The target was a glutaredoxin family protein from Bradyrhizobium: MYASTSSRSGYRPHVGEIVVYGSRWCGITMMVRRHLDRAGVPYRFVDWDTYPQVRDQLEWLAGGRIGSPTVTVGGQVLVQPSLRELDWALTRAGYR

The starting antibody Fv, numbered sequentially along each chain, was: VH: QVQLVQSGAEVKKPGASVKVSCKASGYTFTNYLIHWVRQAPGQGLEWMGRISAGLNIMKYAPRLQDRVTMTRDTSTSTVYMELSSLRSEDTAVYYCARASVNDFYGPDVWGQGTTVTVSS VL: DVVMTQSPLSLPVTLGQPASISCKSSQSLLDSKGRNTLNWFQQRPGQSPRRLIYKVSNRASGVPDRFSGSGSGTDFTLKISRVEAEDVGVYYCMQATPKSATFGQGTRLEIK

The predicted pose of the binder on its target:
Amino acid sequence: MYASTSSRSGYRPHVGEIVVYGSRWCGITMMVRRHLDRAGVPYRFVDWDTYPQVRDQLEWLAGGRIGSPTVTVGGQVLVQPSLRELDWALTRAGYR
Amino acid sequence: QVQLVQSGAEVKKPGASVKVSCKASGYTFTNYLIHWVRQAPGQGLEWMGRISAGLNIMKYAPRLQDRVTMTRDTSTSTVYMELSSLRSEDTAVYYCARASVNDFYGPDVWGQGTTVTVSS
Amino acid sequence: DVVMTQSPLSLPVTLGQPASISCKSSQSLLDSKGRNTLNWFQQRPGQSPRRLIYKVSNRASGVPDRFSGSGSGTDFTLKISRVEAEDVGVYYCMQATPKSATFGQGTRLEIK
């Protein structure tokens, strides 16, 4: 698992792993990753162009919605979240 | 050859917990969901929940959600189902079954089943 | 929750005759792309369930063509054109969505 270990400065219990799925070169995906990096929030990035079965599962779990990025936080699937939606989900999951 | 091999039969007392394993082989483990389904003696099939092996995202049946936990280990291609606070009505055969998007996540391959008996 | 109701619950059939099993859902099973999530399983005595039909009408590998599925929305049917002795067992319909999965009560098929 690739994790942004440089963004972890101490131990904090997590409800679950944060994963950013999407196309590596999508501007919105880059913006979401930059936001998480700036906030010091550890996450893993998965390039779903390499793993199309992951994209298909996420689409099903999200009720038919699909788009880069899709972020999973504490078992919740967020399709193309705004930075505000992402921050709210992180707060609910105990990351901030 | 796609195969799901479950752990052996268990006998438990009321109030205990049981953890059943389901080891997958013959396919890319992280591309599939695993359902857990149980069947009490003489009864029909009851869905307990599912776990995405690749995404590690779970959904549990509402009746069981406060007692069931599903986990997986990608290094051993194994899914686990743990049921706590066991009661006599939890006596059943427990099945794991895999599913993919191509089948709208209906089970296609089933494990052999694990008998769990809860008795005093 | 989606309730799946099967009828009949007991189905005695003469060898070589057709059999039909109904499954009704409390909610439409059509997803946003017009796809139905209805499956049929067979459980022979003492065995794990096996898949017969997926996506309403698609036969699983190794399933004889005497089995067929049909329906849409809330009403679905499994048919066996000519019942054989090996068909004895319990038949279940099942729906699966991201939120839940639900089985029908089962239909016990027996040879008269």

Every structure here was modelled, and every binding outcome was predicted from those models rather than measured.

The first mutant carried light-chain K33L and P98R. K33 had formed a salt bridge with target E59, and P98 had rested against target W60 and L61. According to the prediction, this mutant bound far worse than the starting design. It had no reliable pose, though losing a charge pair and putting arginine against a hydrophobic patch were both plausible costs.

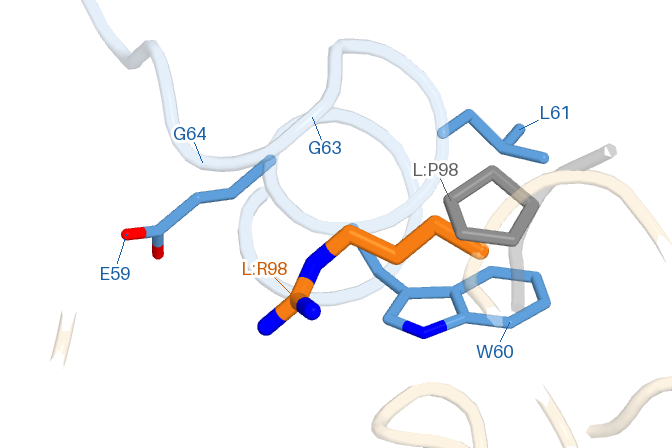
Light-chain P98R is laid onto the earlier pose, with the old side chain gray, the new one orange, and target residues including E59, W60 and L61 blue. These views use one predicted model apiece and draw its polar contacts as dashes; the text counts only contacts that most of the models share.

Next came heavy-chain N31D, Y32N and L55D. N31 had touched target Q53 and hydrogen-bonded through its backbone to Q57, which Y32 only grazed. L55 had sat against target Y21, Q57 and L58. The binder bearing these mutations was predicted to stick less well than the starting design. In a shifted pose, D55 hydrogen-bonded to target Y21 and touched L61, but D31 and N32 made no lasting contact. The E59 salt bridge and the bond from heavy-chain S52 to target Q57 disappeared, and the new contacts apparently did not compensate.

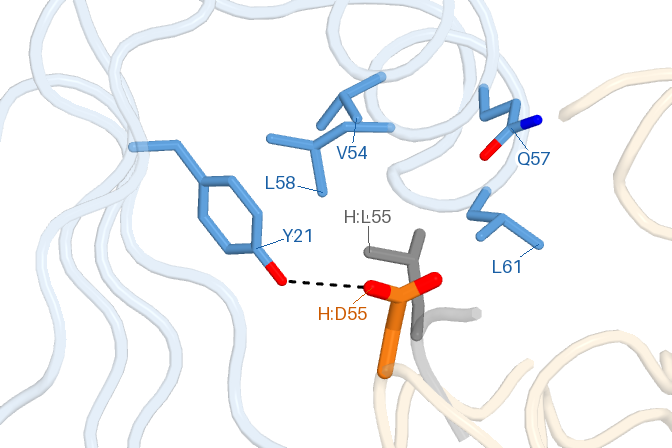
Heavy-chain L55D is shown with target Y21, Q57, L58 and L61.

Heavy-chain N31S, L55T and I57T changed two of those positions again, along with I57, which had leaned on target L61 and T72. The predicted affinity, set against the starting design, came out far behind. No dependable pose emerged. Threonine is smaller and more polar than leucine or isoleucine, so it may have covered this largely nonpolar surface poorly.

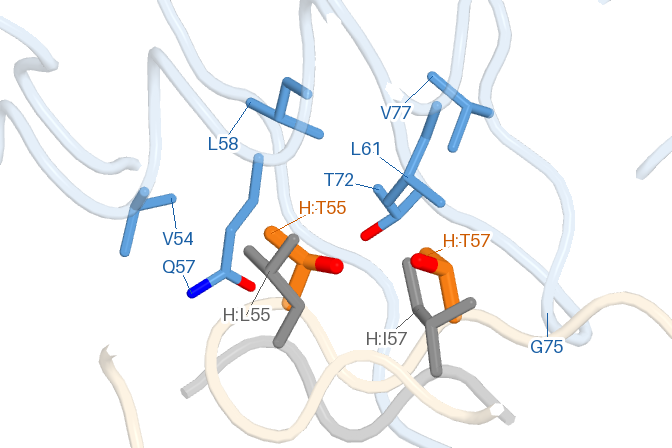
Heavy-chain L55T and I57T are shown with target Q57, L58, L61 and T72.

Heavy-chain M58I and Y105W came together. M58 had made no regular contact, while Y105 had lain against target W60. The prediction had this mutant binding worse than the starting design. I58 brushed target G75, and W105 reached both Q57 and W60, so the contacts did not explain the decline.

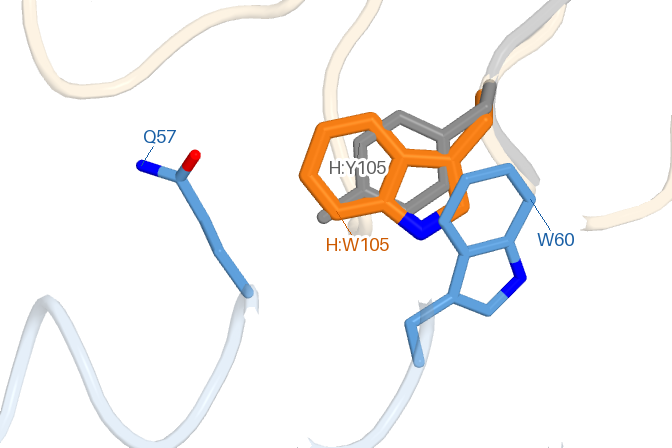
Heavy-chain Y105W is shown with target Q57 and W60, with the old binder laid onto the new pose.

Another mutant combined heavy-chain N31V and L55D with light-chain K33G. N31 had met target Q53 and Q57, L55 had covered target Y21, Q57 and L58, and K33 had paired with target E59. This binder was expected to stick far less well than the starting design. Its placement was uncertain, but it had no lysine there for the salt bridge, and burying aspartate in place of leucine was probably costly.

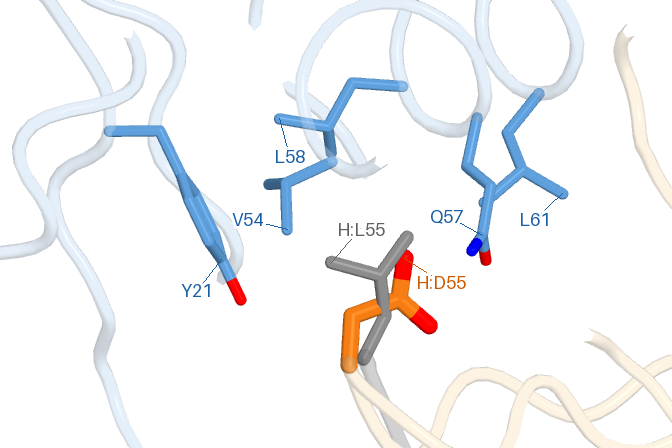
Heavy-chain L55D is laid onto the earlier pose beside target Y21, V54, Q57 and L58.

Then came heavy-chain S52Y and I57L. The serine had hydrogen-bonded to target Q57, and the isoleucine had touched L61 and T72. The computed affinity fell behind that of the starting design. Y52 kept the bond, and L57 extended its contacts to target G75 and V77. However, the pose moved, separating heavy-chain N31 from target Q53 and Q57, and heavy-chain L55 from target Y21. Local gains seemed to have been paid for elsewhere.

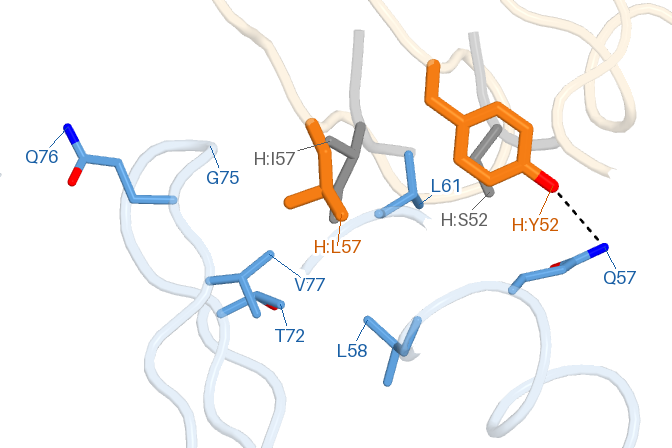
Heavy-chain S52Y and I57L are shown with target Q57, L61, T72, G75 and V77.

Heavy-chain V101L and Y105F were tried with light-chain S32G. The old residues had, respectively, touched target D56, rested on W60 and grazed G64. According to the prediction, this mutant bound about as well as the starting design, which was kept. L101 met target Q57 and L61, F105 stayed on W60, and G32 had no stable contact. The pose shifted, gaining a backbone bond to target G75 but losing hydrogen bonds to Q57, perhaps an even trade.

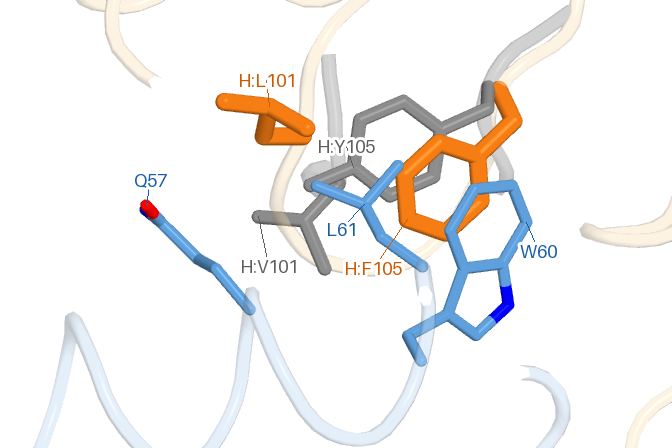
Heavy-chain V101L and Y105F are shown with target Q57, W60 and L61, with the old binder laid onto the new pose.

Heavy-chain S52K and light-chain A96T replaced the serine bonded to target Q57 and an alanine that scarcely reached W60. The binder bearing them was predicted to stick far worse than the starting design. There was no trustworthy pose to inspect, though a long, charged lysine may have been hard to fit into the serine's space.

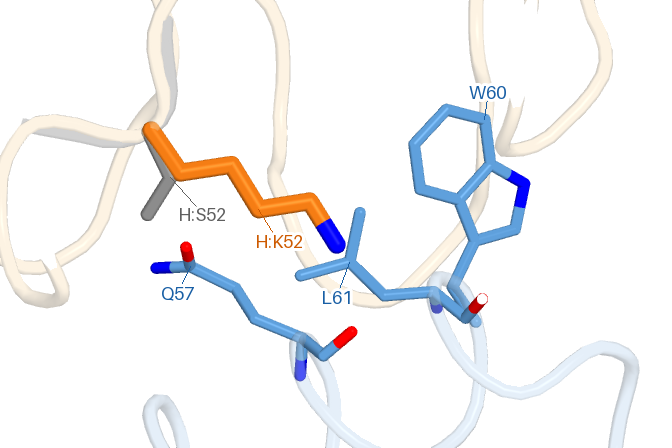
Heavy-chain S52K is laid onto the earlier pose beside target Q57, W60 and L61.

Heavy-chain Y32S and I57P followed. Y32 had skimmed target Q57, and I57 had pressed on target L61 and T72. The modelled affinity came out far behind that of the starting design. The binder could not be placed with confidence. Proline restricts the backbone and lacks an amide hydrogen, so it might have distorted CDR-H2.

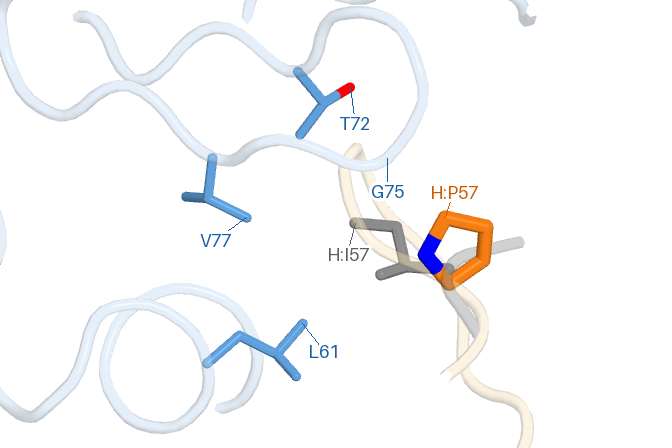
Heavy-chain I57P is laid onto the earlier pose beside target L61, T72, G75 and V77.

Heavy-chain I57F and Y105H altered that same isoleucine and the tyrosine on target W60. By the prediction, this mutant bound far worse than the starting design. Again the pose was unresolved. Phenylalanine may have been too bulky near target L61, or histidine too small and polar a partner for W60.

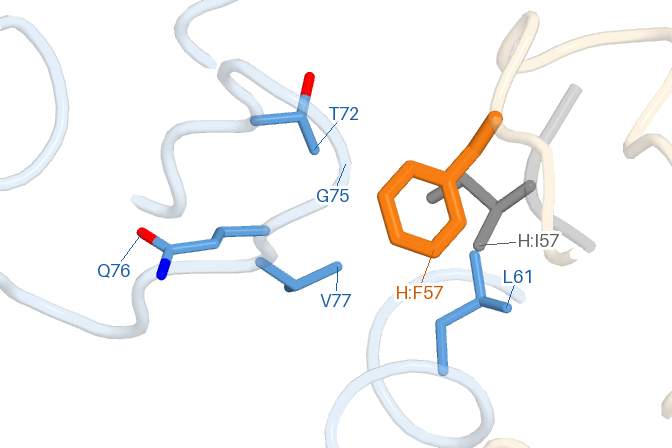
Heavy-chain I57F is shown with target L61, T72, G75 and V77.

The next pair was heavy-chain L33F and G54L. L33 had touched target W60, while G54 had no consistent contact. This binder was predicted to stick better than the starting design, and it became the best design so far. F33 spanned target Q57, W60 and L61, and L54 lay against target Q53, V54 and Q57. Fuller coverage of this helix probably outweighed the loss of the backbone bond from heavy-chain N31, although neither mutation was tested alone.

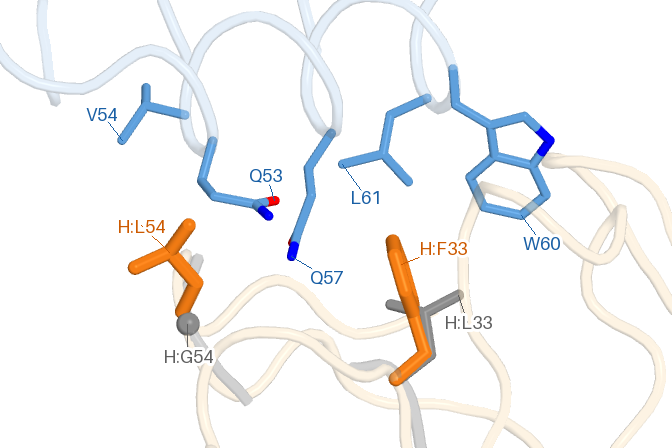
Heavy-chain L33F and G54L are shown with target Q53, V54, Q57, W60 and L61, with the old binder laid onto the new pose.

With both carried forward, heavy-chain Y32H and light-chain P98W were added. Y32 had grazed target Q57, and P98 had sat on target W60 and L61. The predicted affinity, set against the best design so far, came out about even, and neither was kept. H32 still only brushed Q57, while W98 left target W60 for L61, A62 and G63. That loss may have offset new light-chain contacts with target G63 and G64.

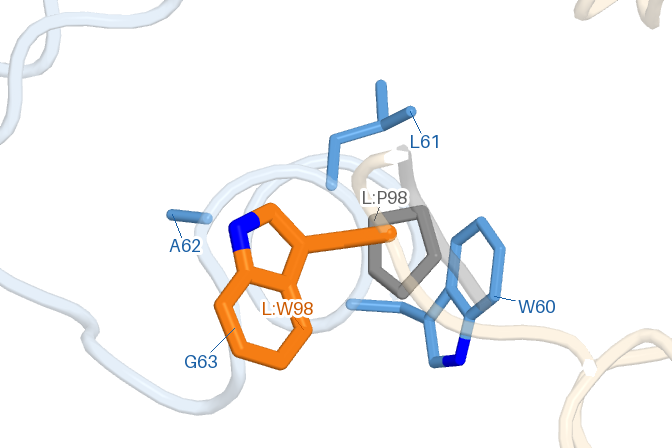
Light-chain P98W is shown with target W60, L61, A62 and G63.

Heavy-chain Y105W was then paired with light-chain A96N. By this stage Y105 both touched and hydrogen-bonded to target W60, while A96 had no persistent contact. According to the prediction, this mutant bound better than the best design so far, and both mutations were carried forward. W105 and N96 each lay against target W60, plausibly enclosing its ring more fully despite the lost bond. Y105W had earlier been part of a poorer mutant, so any benefit from it probably depended on its surroundings.

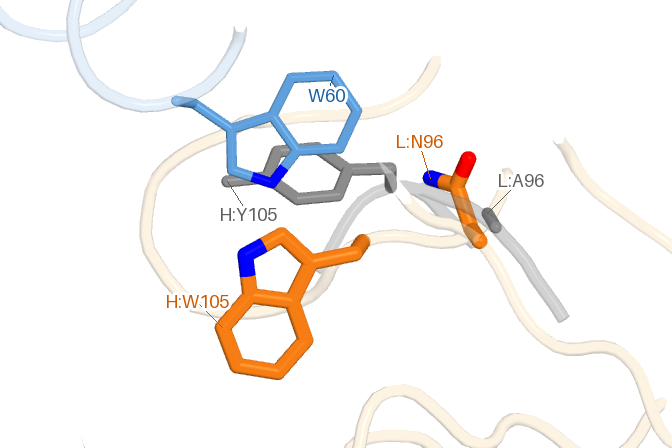
Heavy-chain Y105W and light-chain A96N are shown with target W60.

In heavy-chain M58I and V101G, the old methionine had no regular contact, and the valine now rested on target Q57. This binder was expected to stick about as well as the best design so far, which stayed unchanged. The pose shifted, I58 remained unengaged, and G101 only skimmed target D56 and Q57. The valine side chain therefore seemed to contribute little.

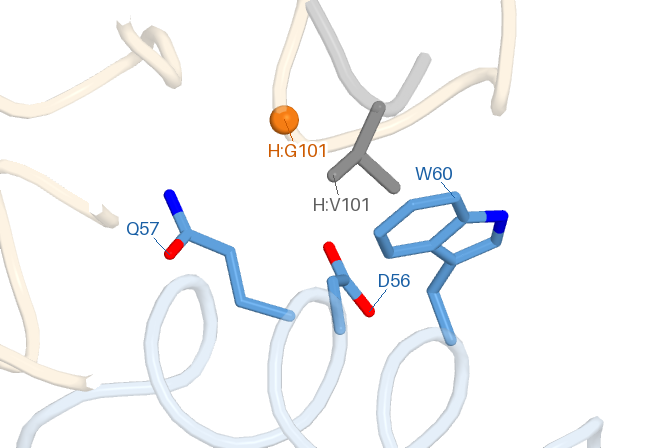
Heavy-chain V101G is shown with target D56, Q57 and W60.

Heavy-chain F33W and R50D changed two residues lying on target W60, with F33 also covering target Q57 and L61. The computed affinity came out behind that of the best design so far. W33 hydrogen-bonded to Q57 and touched L61, but neither new residue held on to W60. That loss probably outweighed gains elsewhere, including contacts with target R12 and one between light-chain T37 and target W60.

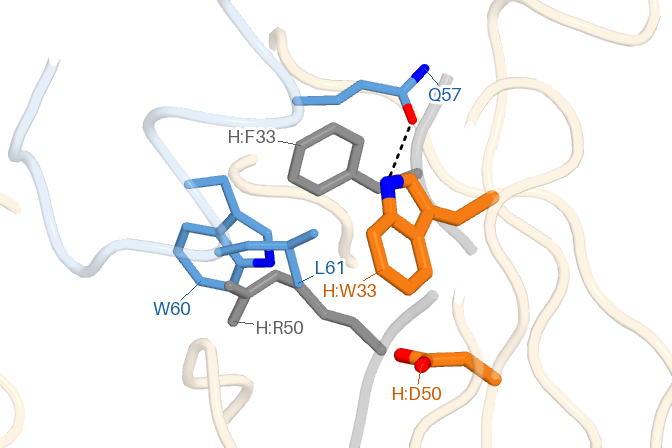
Heavy-chain F33W and R50D are shown with target Q57, W60 and L61.

Light-chain N96Y and P98I came next. Both old residues had touched target W60, and the proline had also met L61. The prediction had this mutant binding far worse than the best design so far. The replacements kept the same partners, while heavy-chain F33 lost contact with target Q57. Crowding was possible, but the contacts hardly accounted for so large a drop.

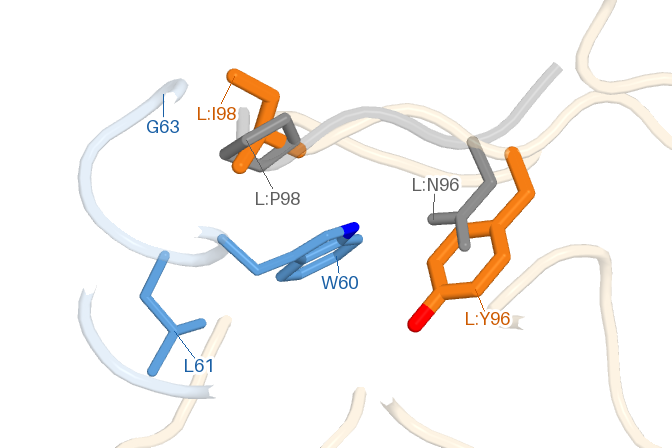
Light-chain N96Y and P98I are shown with target W60, L61 and G63.

Heavy-chain I57T and V101F replaced the isoleucine on target L61, T72 and G75 and the valine on Q57. The binder bearing them was predicted to stick far less well than the best design so far. T57 gained target V77 but lost L61, and F101 spread over target Q53, D56 and Q57. A backbone bond to target G75 appeared, while one from heavy-chain T30 to target Q57 vanished. Losing that bond or the hydrophobic contact with L61 may have been responsible.

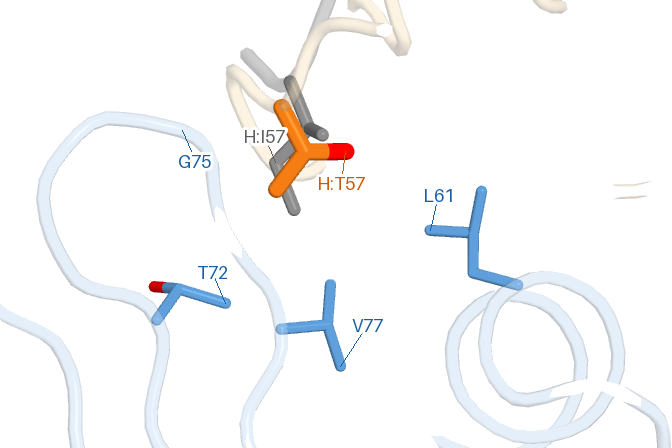
Heavy-chain I57T is shown with target L61, T72, G75 and V77.

Heavy-chain Y32H and A53P were combined with light-chain T97S. Y32 had grazed target Q57, A53 had no lasting contact, and T97 had brushed target W60. The predicted affinity, set against the best design so far, came out ahead, and all three were kept. The contacts were essentially unchanged and offered no explanation. Proline might have steadied CDR-H2, but its effect was never isolated.

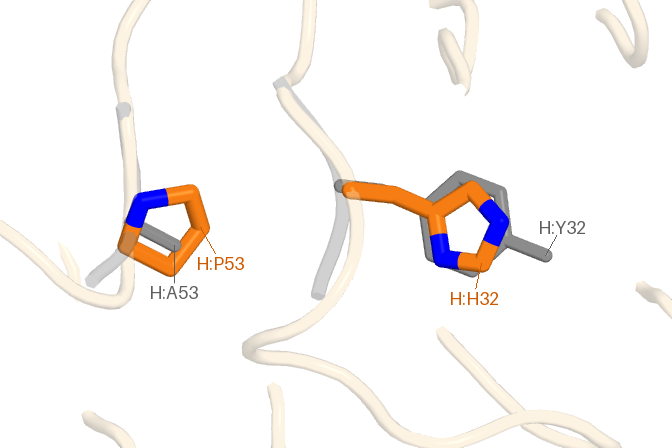
Heavy-chain Y32H and A53P are shown, with no target residue close enough to be drawn.

That mutant was the best overall, with a confidently modelled interface and predicted binding far better than at the start. It carried heavy-chain Y32H, L33F, A53P, G54L and Y105W, and light-chain A96N and T97S.

Its sequence was: VH: QVQLVQSGAEVKKPGASVKVSCKASGYTFTNHFIHWVRQAPGQGLEWMGRISPLLNIMKYAPRLQDRVTMTRDTSTSTVYMELSSLRSEDTAVYYCARASVNDFWGPDVWGQGTTVTVSS VL: DVVMTQSPLSLPVTLGQPASISCKSSQSLLDSKGRNTLNWFQQRPGQSPRRLIYKVSNRASGVPDRFSGSGSGTDFTLKISRVEAEDVGVYYCMQNSPKSATFGQGTRLEIK

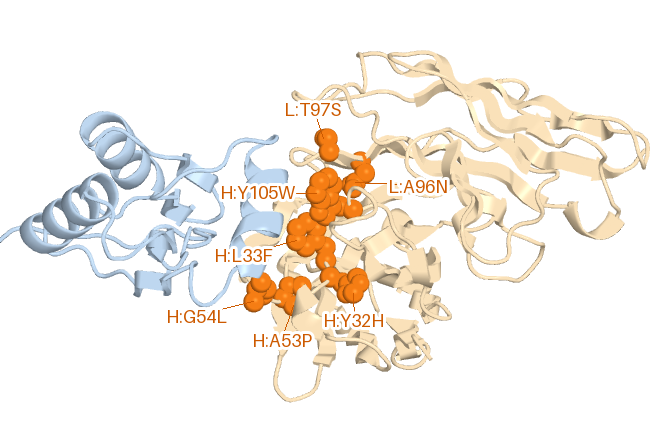
The final complex is shown with the target pale blue, the binder pale orange, and side chains that differ from the start as orange spheres.

So what did this target want? The predictions favored close coverage of its helix from Q53 to L61. Target W60 was surrounded by heavy-chain F33, R50 and W105 and by the compact light-chain N96 and P98. Aliphatic side chains at heavy-chain 54, 55 and 57 covered target V54, L58, L61 and their neighbors. The polar anchors were the small heavy-chain S52 and the backbone of heavy-chain T30, both bonded to target Q57, along with light-chain S32 on the backbone of target G63 and the positive light-chain K33 opposite target E59.

Because mutations always came in groups, the cautions were tentative. The predictions went against mutants with polar residues at heavy-chain 55, any tested replacement of heavy-chain I57, large residues at heavy-chain 52, or no lysine at light-chain 33. They also went against enlarging light-chain 96 and 98 together and withdrawing heavy-chain 33 and 50 from target W60. What they favored was added packing along the helix that left W60 enclosed and the hydrophobic contacts of CDR-H2 in place.